# Sequential residue replacements in a nanobody against a FadR/GntR family transcriptional regulator

The target was a FadR/GntR family transcriptional regulator from Pseudomonadota, and the binder was a nanobody; each chain is numbered sequentially as shown, not by an antibody scheme.

Target sequence: NRGSLSDTVYEALHELITTGAFAENSRLPSENDLALEYKVSRPVLRQALSRLRNEGLVESRQGSGSFVSRRATGSISFG

Starting binder sequence: QVQLVESGGGLVQAGGSLRLSCAASGRTSRINNMAWFRQAPGKEREFVAAVERSGNTDYADSVKGRFTISRDNAKNTVFLQMNSLKPEDTAVYYCAAGPGILGLRNSMYYAYWGQGTQVTVSS

Co-folded model of the target and the binder:
Amino acid sequence: NRGSLSDTVYEALHELITTGAFAENSRLPSENDLALEYKVSRPVLRQALSRLRNEGLVESRQGSGSFVSRRATGSISFG
Amino acid sequence: QVQLVESGGGLVQAGGSLRLSCAASGRTSRINNMAWFRQAPGKEREFVAAVERSGNTDYADSVKGRFTISRDNAKNTVFLQMNSLKPEDTAVYYCAAGPGILGLRNSMYYAYWGQGTQVTVSS
């Protein structure tokens, strides 16, 4: 079940970002590395990462990969 | 959010045993993995052992066969039974907890940490 697994991956990454375990402005492991760690397909992981990016928790930097957004650890408000 | 409190540290002779405990409180429904890390003076923090909610475990090579990690999911408590202790095991031991769907050994995958408990093994 790709949707349910993607939600699980999203929630785990969200928790690590919002608690500061993934530090603000730090580079995330690559999609390949994360997929190996989660033992999930890259499309499942990409879906979770896309959701984090749409919510402003992760940002892409051209040629450098994905990073935790500068304000992810202290001020996240979702209604 | 989640608070972790370690206990059970102390001074013990080489060859002896200690049992560490770590109780999680707060929003514990998000905890899947619980682990122990340790840090000796002047050294980097290192992985010791971890256990998933499912019961799956992993151990650092240096402690395999001597240490046993276990957990009580109902009480959100993790234990580390340490047998055949050596002076090299002297360190501050930290309890850690995380969402669990990343690898077990990397400290960055753990969202919550305890204050640490000192274990000193004398020769």

The structures and the changes in binding described here are a computational model's predictions; none was measured.

1. The first step made the replacement A111Y in CDR3 of the starting design, the first incumbent. A111 packed against T19, on a helix of the target. With A111Y in place, the binder was predicted to underperform the incumbent, which was retained. The model did not place Y111 reliably, so its contacts cannot be read. A plausible reason is size: a bulky phenol had to fit where a methyl group had been.

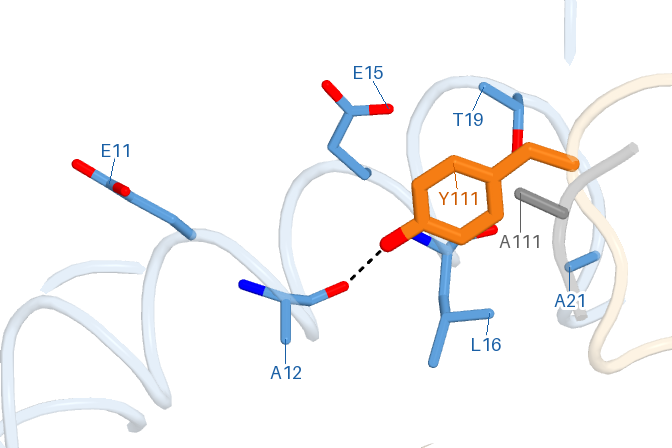
Close-up of A111Y, with the old side chain in gray, the new one in orange and target residues E11, A12, E15, L16, T19 and A21 in blue. Each close-up shows one of several predicted models, with close polar atoms joined by dashes; only those that persist from model to model count as bonds in the text.

2. This step combined R53K in CDR2 with G100Y and G103A in CDR3. Neither R53 nor G100 had a steady target contact, whereas the backbone of G103 hydrogen-bonded to the target's E37. For the binder carrying R53K + G100Y + G103A, the association with the target was predicted to be favored over the incumbent, and all three replacements were carried forward. Y100 lightly touched A12, Y38 and K39 of the target, and A103 kept the backbone bond to E37. Nearby, I101 now packed on E37, while L102 packed on K39 and formed a backbone-to-backbone hydrogen bond with E37. The added tyrosine surface may have helped, but the three effects were not separated, and K53 still had no steady contact.

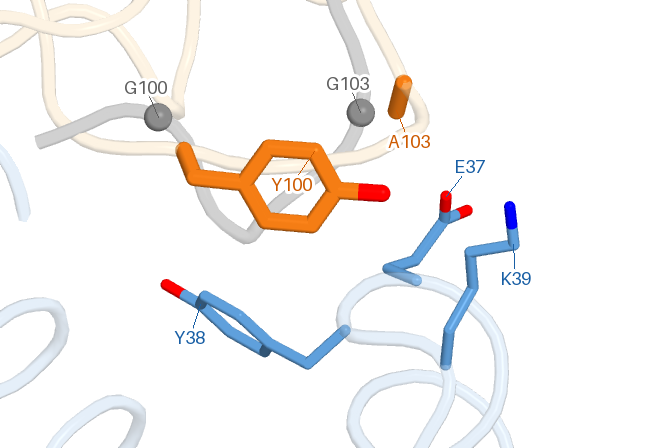
Close-up of G100Y and G103A, with target residues E37, Y38 and K39.

3. R30A altered CDR1. In the incumbent, R30 packed on the target's E11 and E15 and formed a salt bridge with E11. Variant R30A behaved in the model as a compromised binder, and the incumbent stood. A30 made only slight contact with E15, although the binder's R27 formed a new salt bridge to that residue. The likely cause is the loss of a positive charge beside two acidic residues, which R27 apparently did not make good.

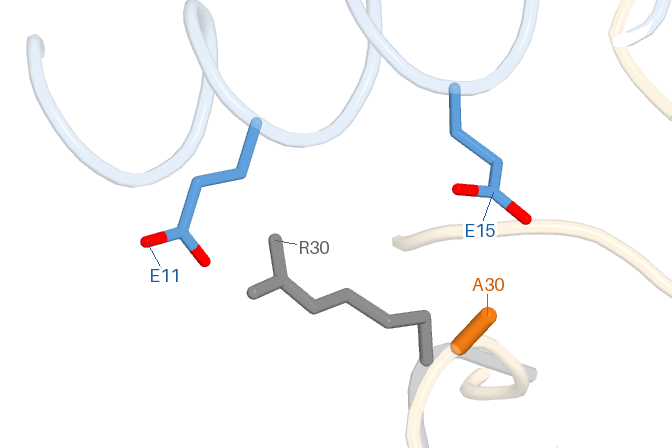
Close-up of R30A, with target residues E11 and E15.

4. Three CDR3 replacements were made together: A103V, Y109F and Y110R. A103 held E37 through its backbone, Y109 packed on the target's F22, and Y110 only grazed L16 and A21. Provided A103V + Y109F + Y110R was present, the binder's hold on the target was predicted to loosen greatly, so none was kept. No dependable placement was obtained for the new residues. Arginine may have suited the nonpolar surroundings of position 110 poorly, but the step does not show which replacement did the harm.

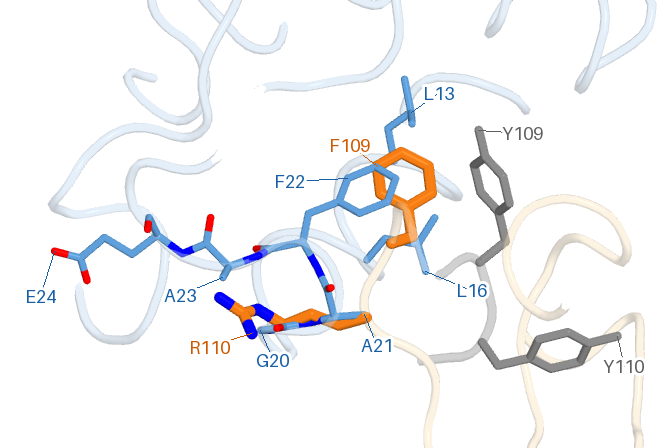
Close-up of Y109F and Y110R, the variant laid onto the earlier design's pose, with target residues L13, L16, G20, A21, F22, A23 and E24.

5. The next combination was Y100L, L102R and Y112R, all in CDR3. Y100 lightly touched A12, Y38 and K39; L102 packed on E37 and K39 and shared a backbone-to-backbone hydrogen bond with E37; Y112 hydrogen-bonded to E15 and packed on E15 and T19. With Y100L + L102R + Y112R in place, the binder was predicted to underperform the incumbent by a wide margin, and the incumbent remained. The new contacts could not be resolved. One possible factor is repulsion between R102 and the target's K39, though the loss cannot be assigned to one position.

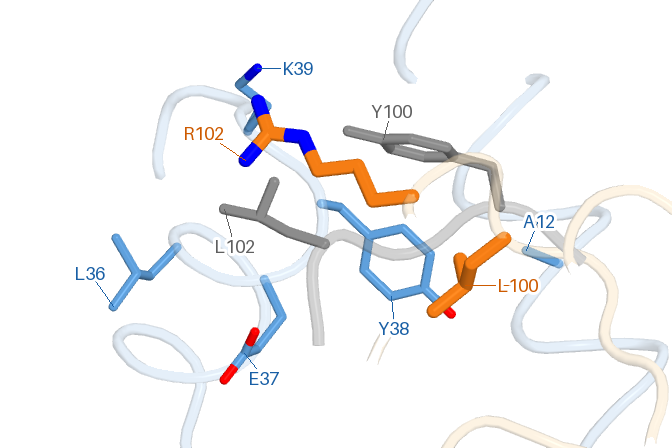
Close-up of Y100L and L102R, the variant laid onto the earlier design's pose, with target residues A12, L36, E37, Y38 and K39.

6. M108F was tested alone. M108, in CDR3, packed on the target's F22 and P29, two loop residues. For the binder carrying M108F, the association with the target was predicted to be strongly disfavored relative to the incumbent, which was kept. F108 had no reliable modelled position. Both side chains are hydrophobic, so the difference may lie in shape: a rigid ring is less adaptable than methionine's flexible chain.

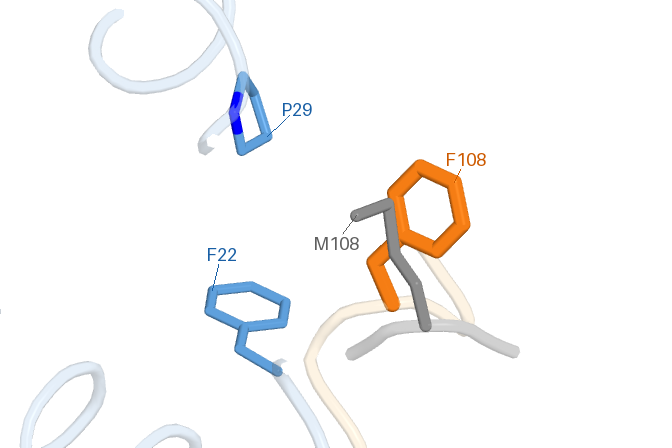
Close-up of M108F, with target residues F22 and P29.

7. L102I and Y112M were introduced together. L102 packed on E37 and K39 and paired with E37 through the backbone, while Y112 hydrogen-bonded to E15 and packed on E15 and T19. Variant L102I + Y112M behaved in the model as a severely compromised binder, and both replacements were dropped. Their contacts remained undefined. Methionine cannot reproduce tyrosine's hydroxyl or aromatic ring, which may have contributed, but the role of L102I was not isolated.

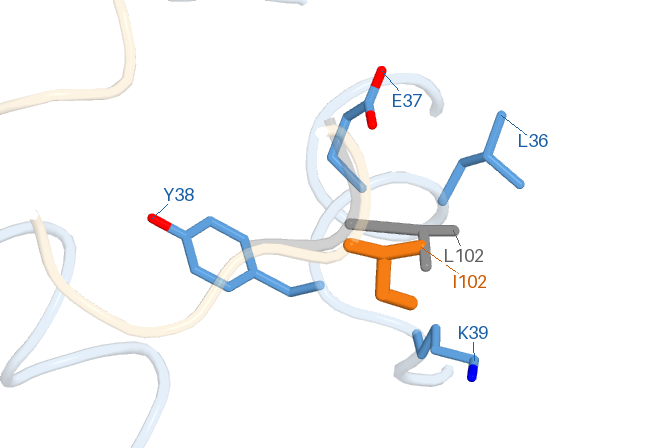
Close-up of L102I, the variant laid onto the earlier design's pose, with target residues L36, E37, Y38 and K39.

8. Y109P was a single replacement in CDR3, at a tyrosine that packed on the target's F22. Provided Y109P was present, the binder's hold on the target was predicted to loosen greatly, and Y109 was retained. The model gave no firm account of P109. The change removed an aromatic ring facing another aromatic residue, a likely contributor to the loss.

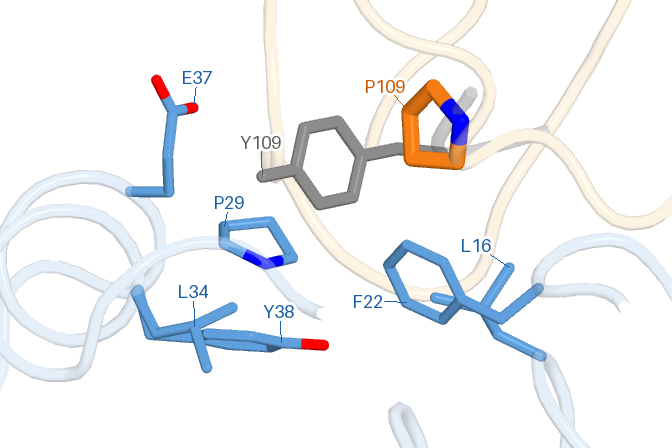
Close-up of Y109P, with target residues L16, F22, P29, L34, E37 and Y38.

9. Y112K tested position 112 on its own. Y112 hydrogen-bonded to the target's E15 and packed on E15 and T19. With Y112K in place, the binder was predicted to fall far short of the incumbent, which was unchanged. K112 could not be positioned with confidence. Lysine's positive charge might seem suited to E15, so the result suggests that charge alone did not replace the tyrosine ring.

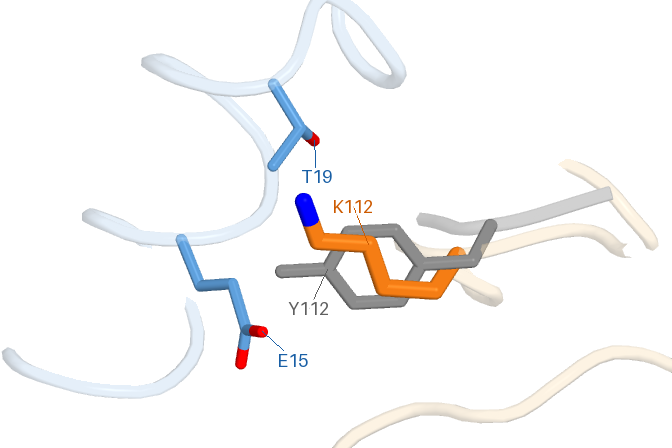
Close-up of Y112K, with target residues E15 and T19.

10. I101V, Y110L and Y112A were combined in CDR3. I101 packed on E37 and Y38, Y110 slightly touched L16 and A21, and Y112 contacted E15 and T19, with a hydrogen bond to E15. For the binder carrying I101V + Y110L + Y112A, the association with the target was predicted to be strongly disfavored relative to the incumbent, so the earlier residues stayed. The replacements had no trustworthy placement. All three removed side-chain bulk, which may have weakened packing, but their contributions remain mixed.

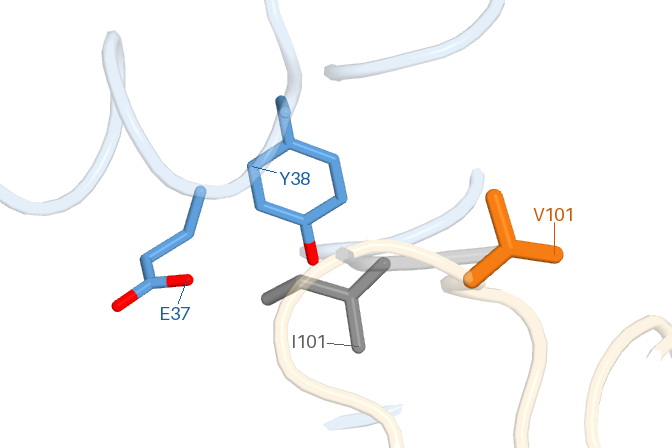
Close-up of I101V, the variant laid onto the earlier design's pose, with target residues E37 and Y38.

11. P99Y and A103R were made together. P99 packed on the target's A12 and L16, and the backbone of A103 hydrogen-bonded to E37. Variant P99Y + A103R behaved in the model as an improved binder and became the incumbent. Y99 packed on T8, E11 and A12 and hydrogen-bonded to E11, while R103 packed on E37. Y100 gained packing on T8 and Y38, and L102 on Y38; in exchange, I101 lost its packing on E37 and Y38, and L102 its backbone bond to E37. Placing arginine beside acidic E37 is a reasonable explanation, although this step alone does not separate it from P99Y.

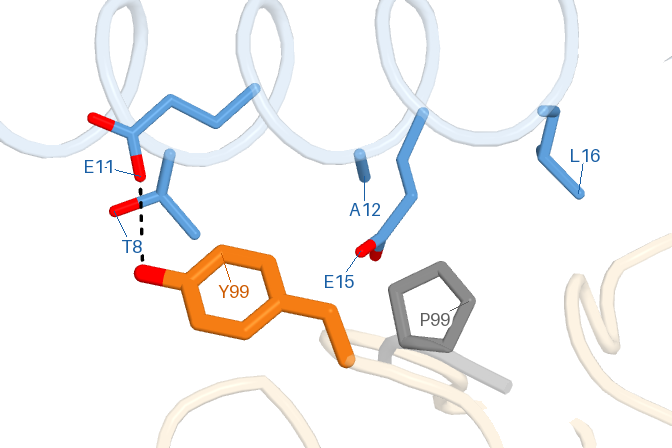
Close-up of P99Y, with target residues T8, E11, A12, E15 and L16.

12. R30I returned to CDR1. R30 now formed salt bridges with both E11 and E15 of the target and packed on E15. Provided R30I was present, the binder's hold on the target was predicted to loosen greatly, and R30 was kept. I30 was not placed reliably. Isoleucine has bulk but no charge, so the loss is consistent with a need for positive charge beside these acids.

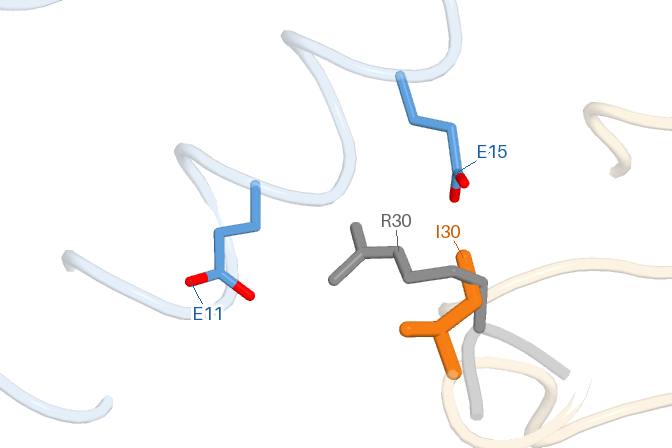
Close-up of R30I, the variant laid onto the earlier design's pose, with target residues E11 and E15.

13. Y99P restored the starting residue at position 99 while R103 remained. Y99 packed on T8, E11 and A12 and hydrogen-bonded to E11. With Y99P in place, the binder was predicted to outbind the incumbent, and P99 was carried forward. P99 packed on A12 alone. Y100 moved its packing from T8 and Y38 to K39, I101 regained E37, L102 recovered its backbone-to-backbone bond with E37, and R30 lost its packing on E15. Proline's restricted backbone may have favored this loop arrangement, even with fewer direct contacts at position 99.

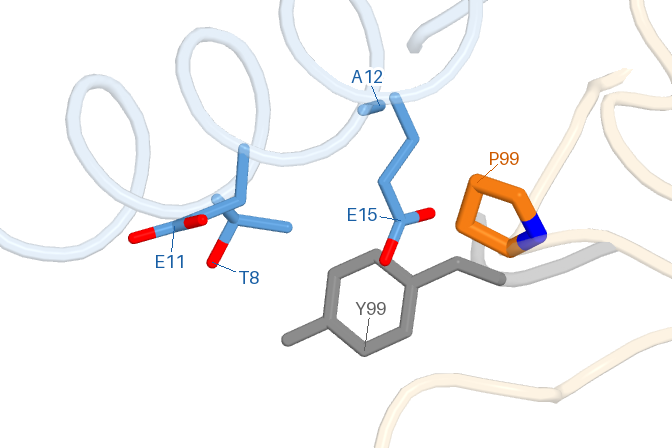
Close-up of Y99P, with target residues T8, E11, A12 and E15.

14. Y100F, Y109H and A111V were introduced together. Y100 packed on K39; Y109 packed on F22, P29, L34, E37 and Y38; A111 packed on E15 and L16, with a backbone hydrogen bond to T19. For the binder carrying Y100F + Y109H + A111V, the association with the target was predicted to be strongly disfavored relative to the incumbent, which was retained. The new contacts were too uncertain to interpret. Histidine's smaller, more polar ring may have suited the broad contact at 109 less well, but no single replacement can be blamed here.

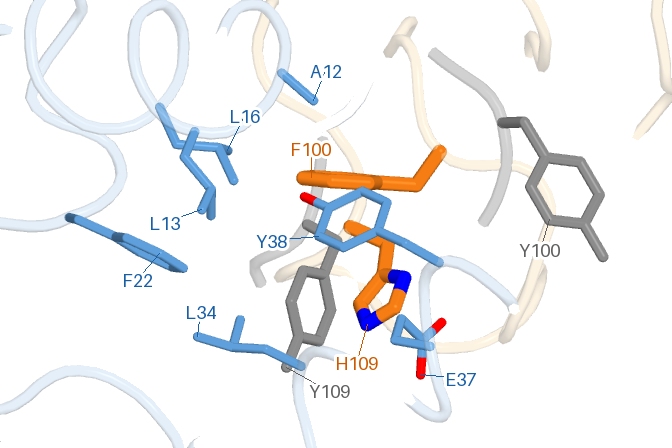
Close-up of Y100F and Y109H, the variant laid onto the earlier design's pose, with target residues A12, L13, L16, F22, L34, E37 and Y38.

15. Y100D was paired with A111L. Y100 packed on K39, while A111 packed on E15 and L16 and hydrogen-bonded to T19 through its backbone. Variant Y100D + A111L behaved in the model as a compromised binder, and neither replacement was kept. D100 packed on K39 and gained a salt bridge to it, and L111 packed on A12, E15 and L16. However, the backbone bond to T19 and the R30 salt bridge to E15 were absent, P99 exchanged A12 for Y38, and L102 lost K39. The new charge pair apparently did not offset these combined losses.

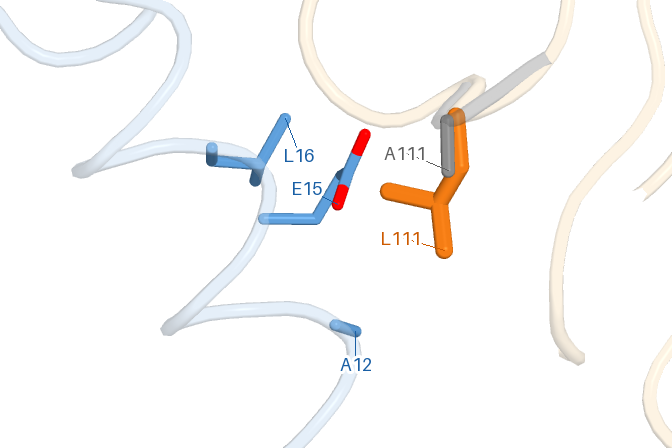
Close-up of A111L, the old binder laid onto the new pose, with target residues A12, E15 and L16.

16. M108W and Y109R changed neighboring CDR3 residues. M108 packed on F22 and P29, and Y109 covered F22, P29, L34, E37 and Y38. Provided M108W + Y109R was present, the binder's hold on the target was predicted to loosen greatly, so M108 and Y109 remained. Neither new side chain had a dependable position. Bulky tryptophan and charged arginine may both have fitted this largely nonpolar surface poorly, but their effects were not separated.

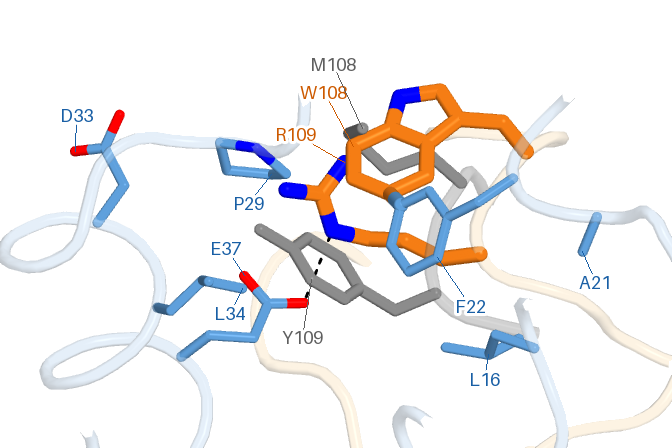
Close-up of M108W and Y109R, with target residues L16, A21, F22, P29, D33, L34 and E37.

17. Y100F was tested alone, at a residue whose ring packed on the target's K39. With Y100F in place, the binder was predicted to underperform the incumbent by a wide margin, and Y100 was retained. F100 could not be placed confidently. The replacement removes only a hydroxyl group, and no modelled hydrogen bond had depended on it, so the contacts do not explain the size of the loss.

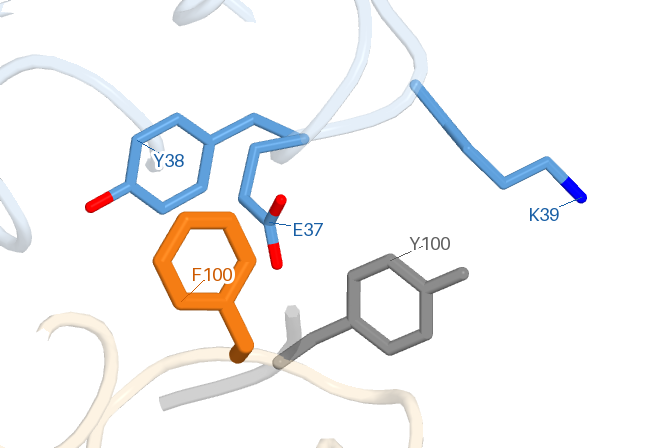
Close-up of Y100F, the variant laid onto the earlier design's pose, with target residues E37, Y38 and K39.

18. P99A replaced the proline that packed on the target's A12. For the binder carrying P99A, the association with the target was predicted to be strongly disfavored relative to the incumbent, which stood. A99 made only faint contact with E15. Y100 shifted from K39 to T8, I101 lost its packing on E37, and L102 lost its backbone bond to the same residue. Greater loop flexibility without proline is a possible reason.

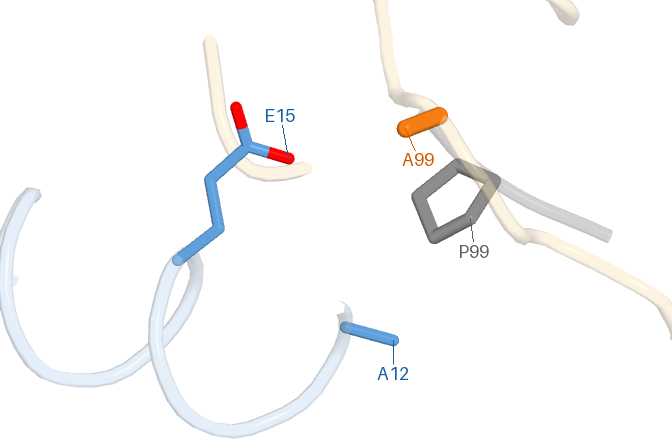
Close-up of P99A, with target residues A12 and E15.

19. I101M, R103T and Y112R were combined. I101 packed on E37; R103 formed a salt bridge and a backbone hydrogen bond with E37; Y112 packed on E15 and T19. Variant I101M + R103T + Y112R behaved in the model as a severely compromised binder, and the incumbent was kept. M101 packed on E37 and Y38, T103 kept hydrogen bonding to E37 without the salt bridge, and R112 formed a salt bridge with E15. Y109 lost packing on L34 and Y38, and A111 on L16. Loss of charge pairing at 103 and of the aromatic ring at 112 may both have mattered, but the step does not apportion the effect.

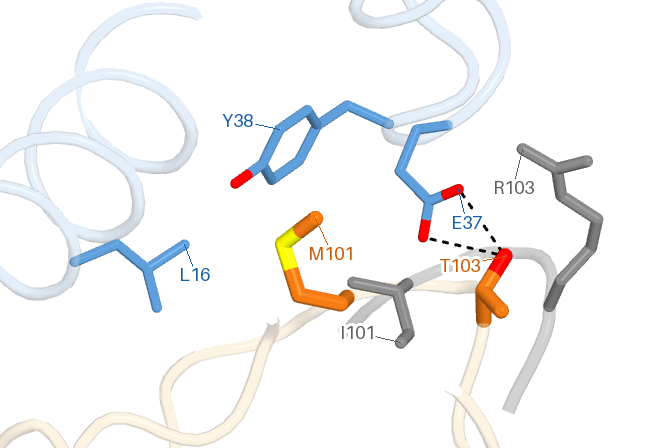
Close-up of I101M and R103T, with target residues L16, E37 and Y38.

The best design overall was the incumbent from step 13, which differs from the starting binder by R53K + G100Y + G103R. It was predicted to bind far better than the start, with moderate confidence in the modelled interface.

Final binder sequence: QVQLVESGGGLVQAGGSLRLSCAASGRTSRINNMAWFRQAPGKEREFVAAVEKSGNTDYADSVKGRFTISRDNAKNTVFLQMNSLKPEDTAVYYCAAGPYILRLRNSMYYAYWGQGTQVTVSS

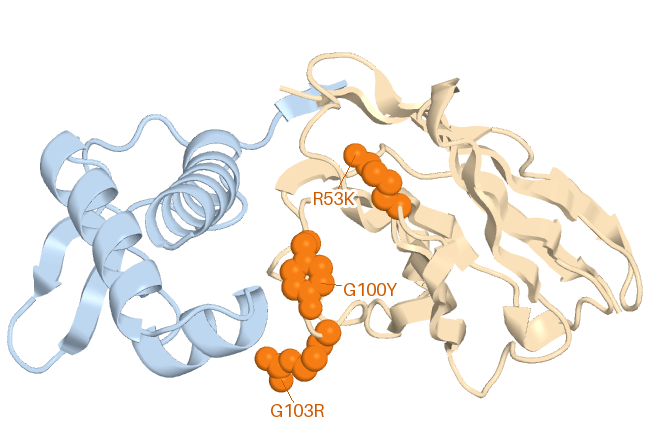
The whole final complex, with the target in pale blue, the binder in pale orange and the side chains that differ from the start shown as orange spheres.

For this target, the predictions favor a positively charged CDR1 residue facing E11 and E15: R30 outperformed both alanine and isoleucine. They also favor arginine at 103 beside E37, because the designs before step 11 and after step 13 differ only by A103R, and both intervening steps were improvements. Proline is preferred at 99 over tyrosine and alanine when R103 is present. Tyrosine is favored over phenylalanine at 100, for reasons the contacts leave open.

Around F22 and P29, the predictions favor flexible, hydrophobic M108 over phenylalanine, and aromatic Y109 over proline. Y112 should keep its tyrosine near E15 and T19, since lysine alone was costly. A small residue is preferred at 111: tyrosine was unfavorable alone, while valine and leucine were tested only in combinations. Replacements at 101, 102 and 110 also appeared only in losing combinations, so keeping I101, L102 and Y110 is the cautious choice. The contribution of K53 remains unresolved. Above all, the predictions advise against giving up the charge at 30 or trading the tyrosine at 112 for a positive charge alone.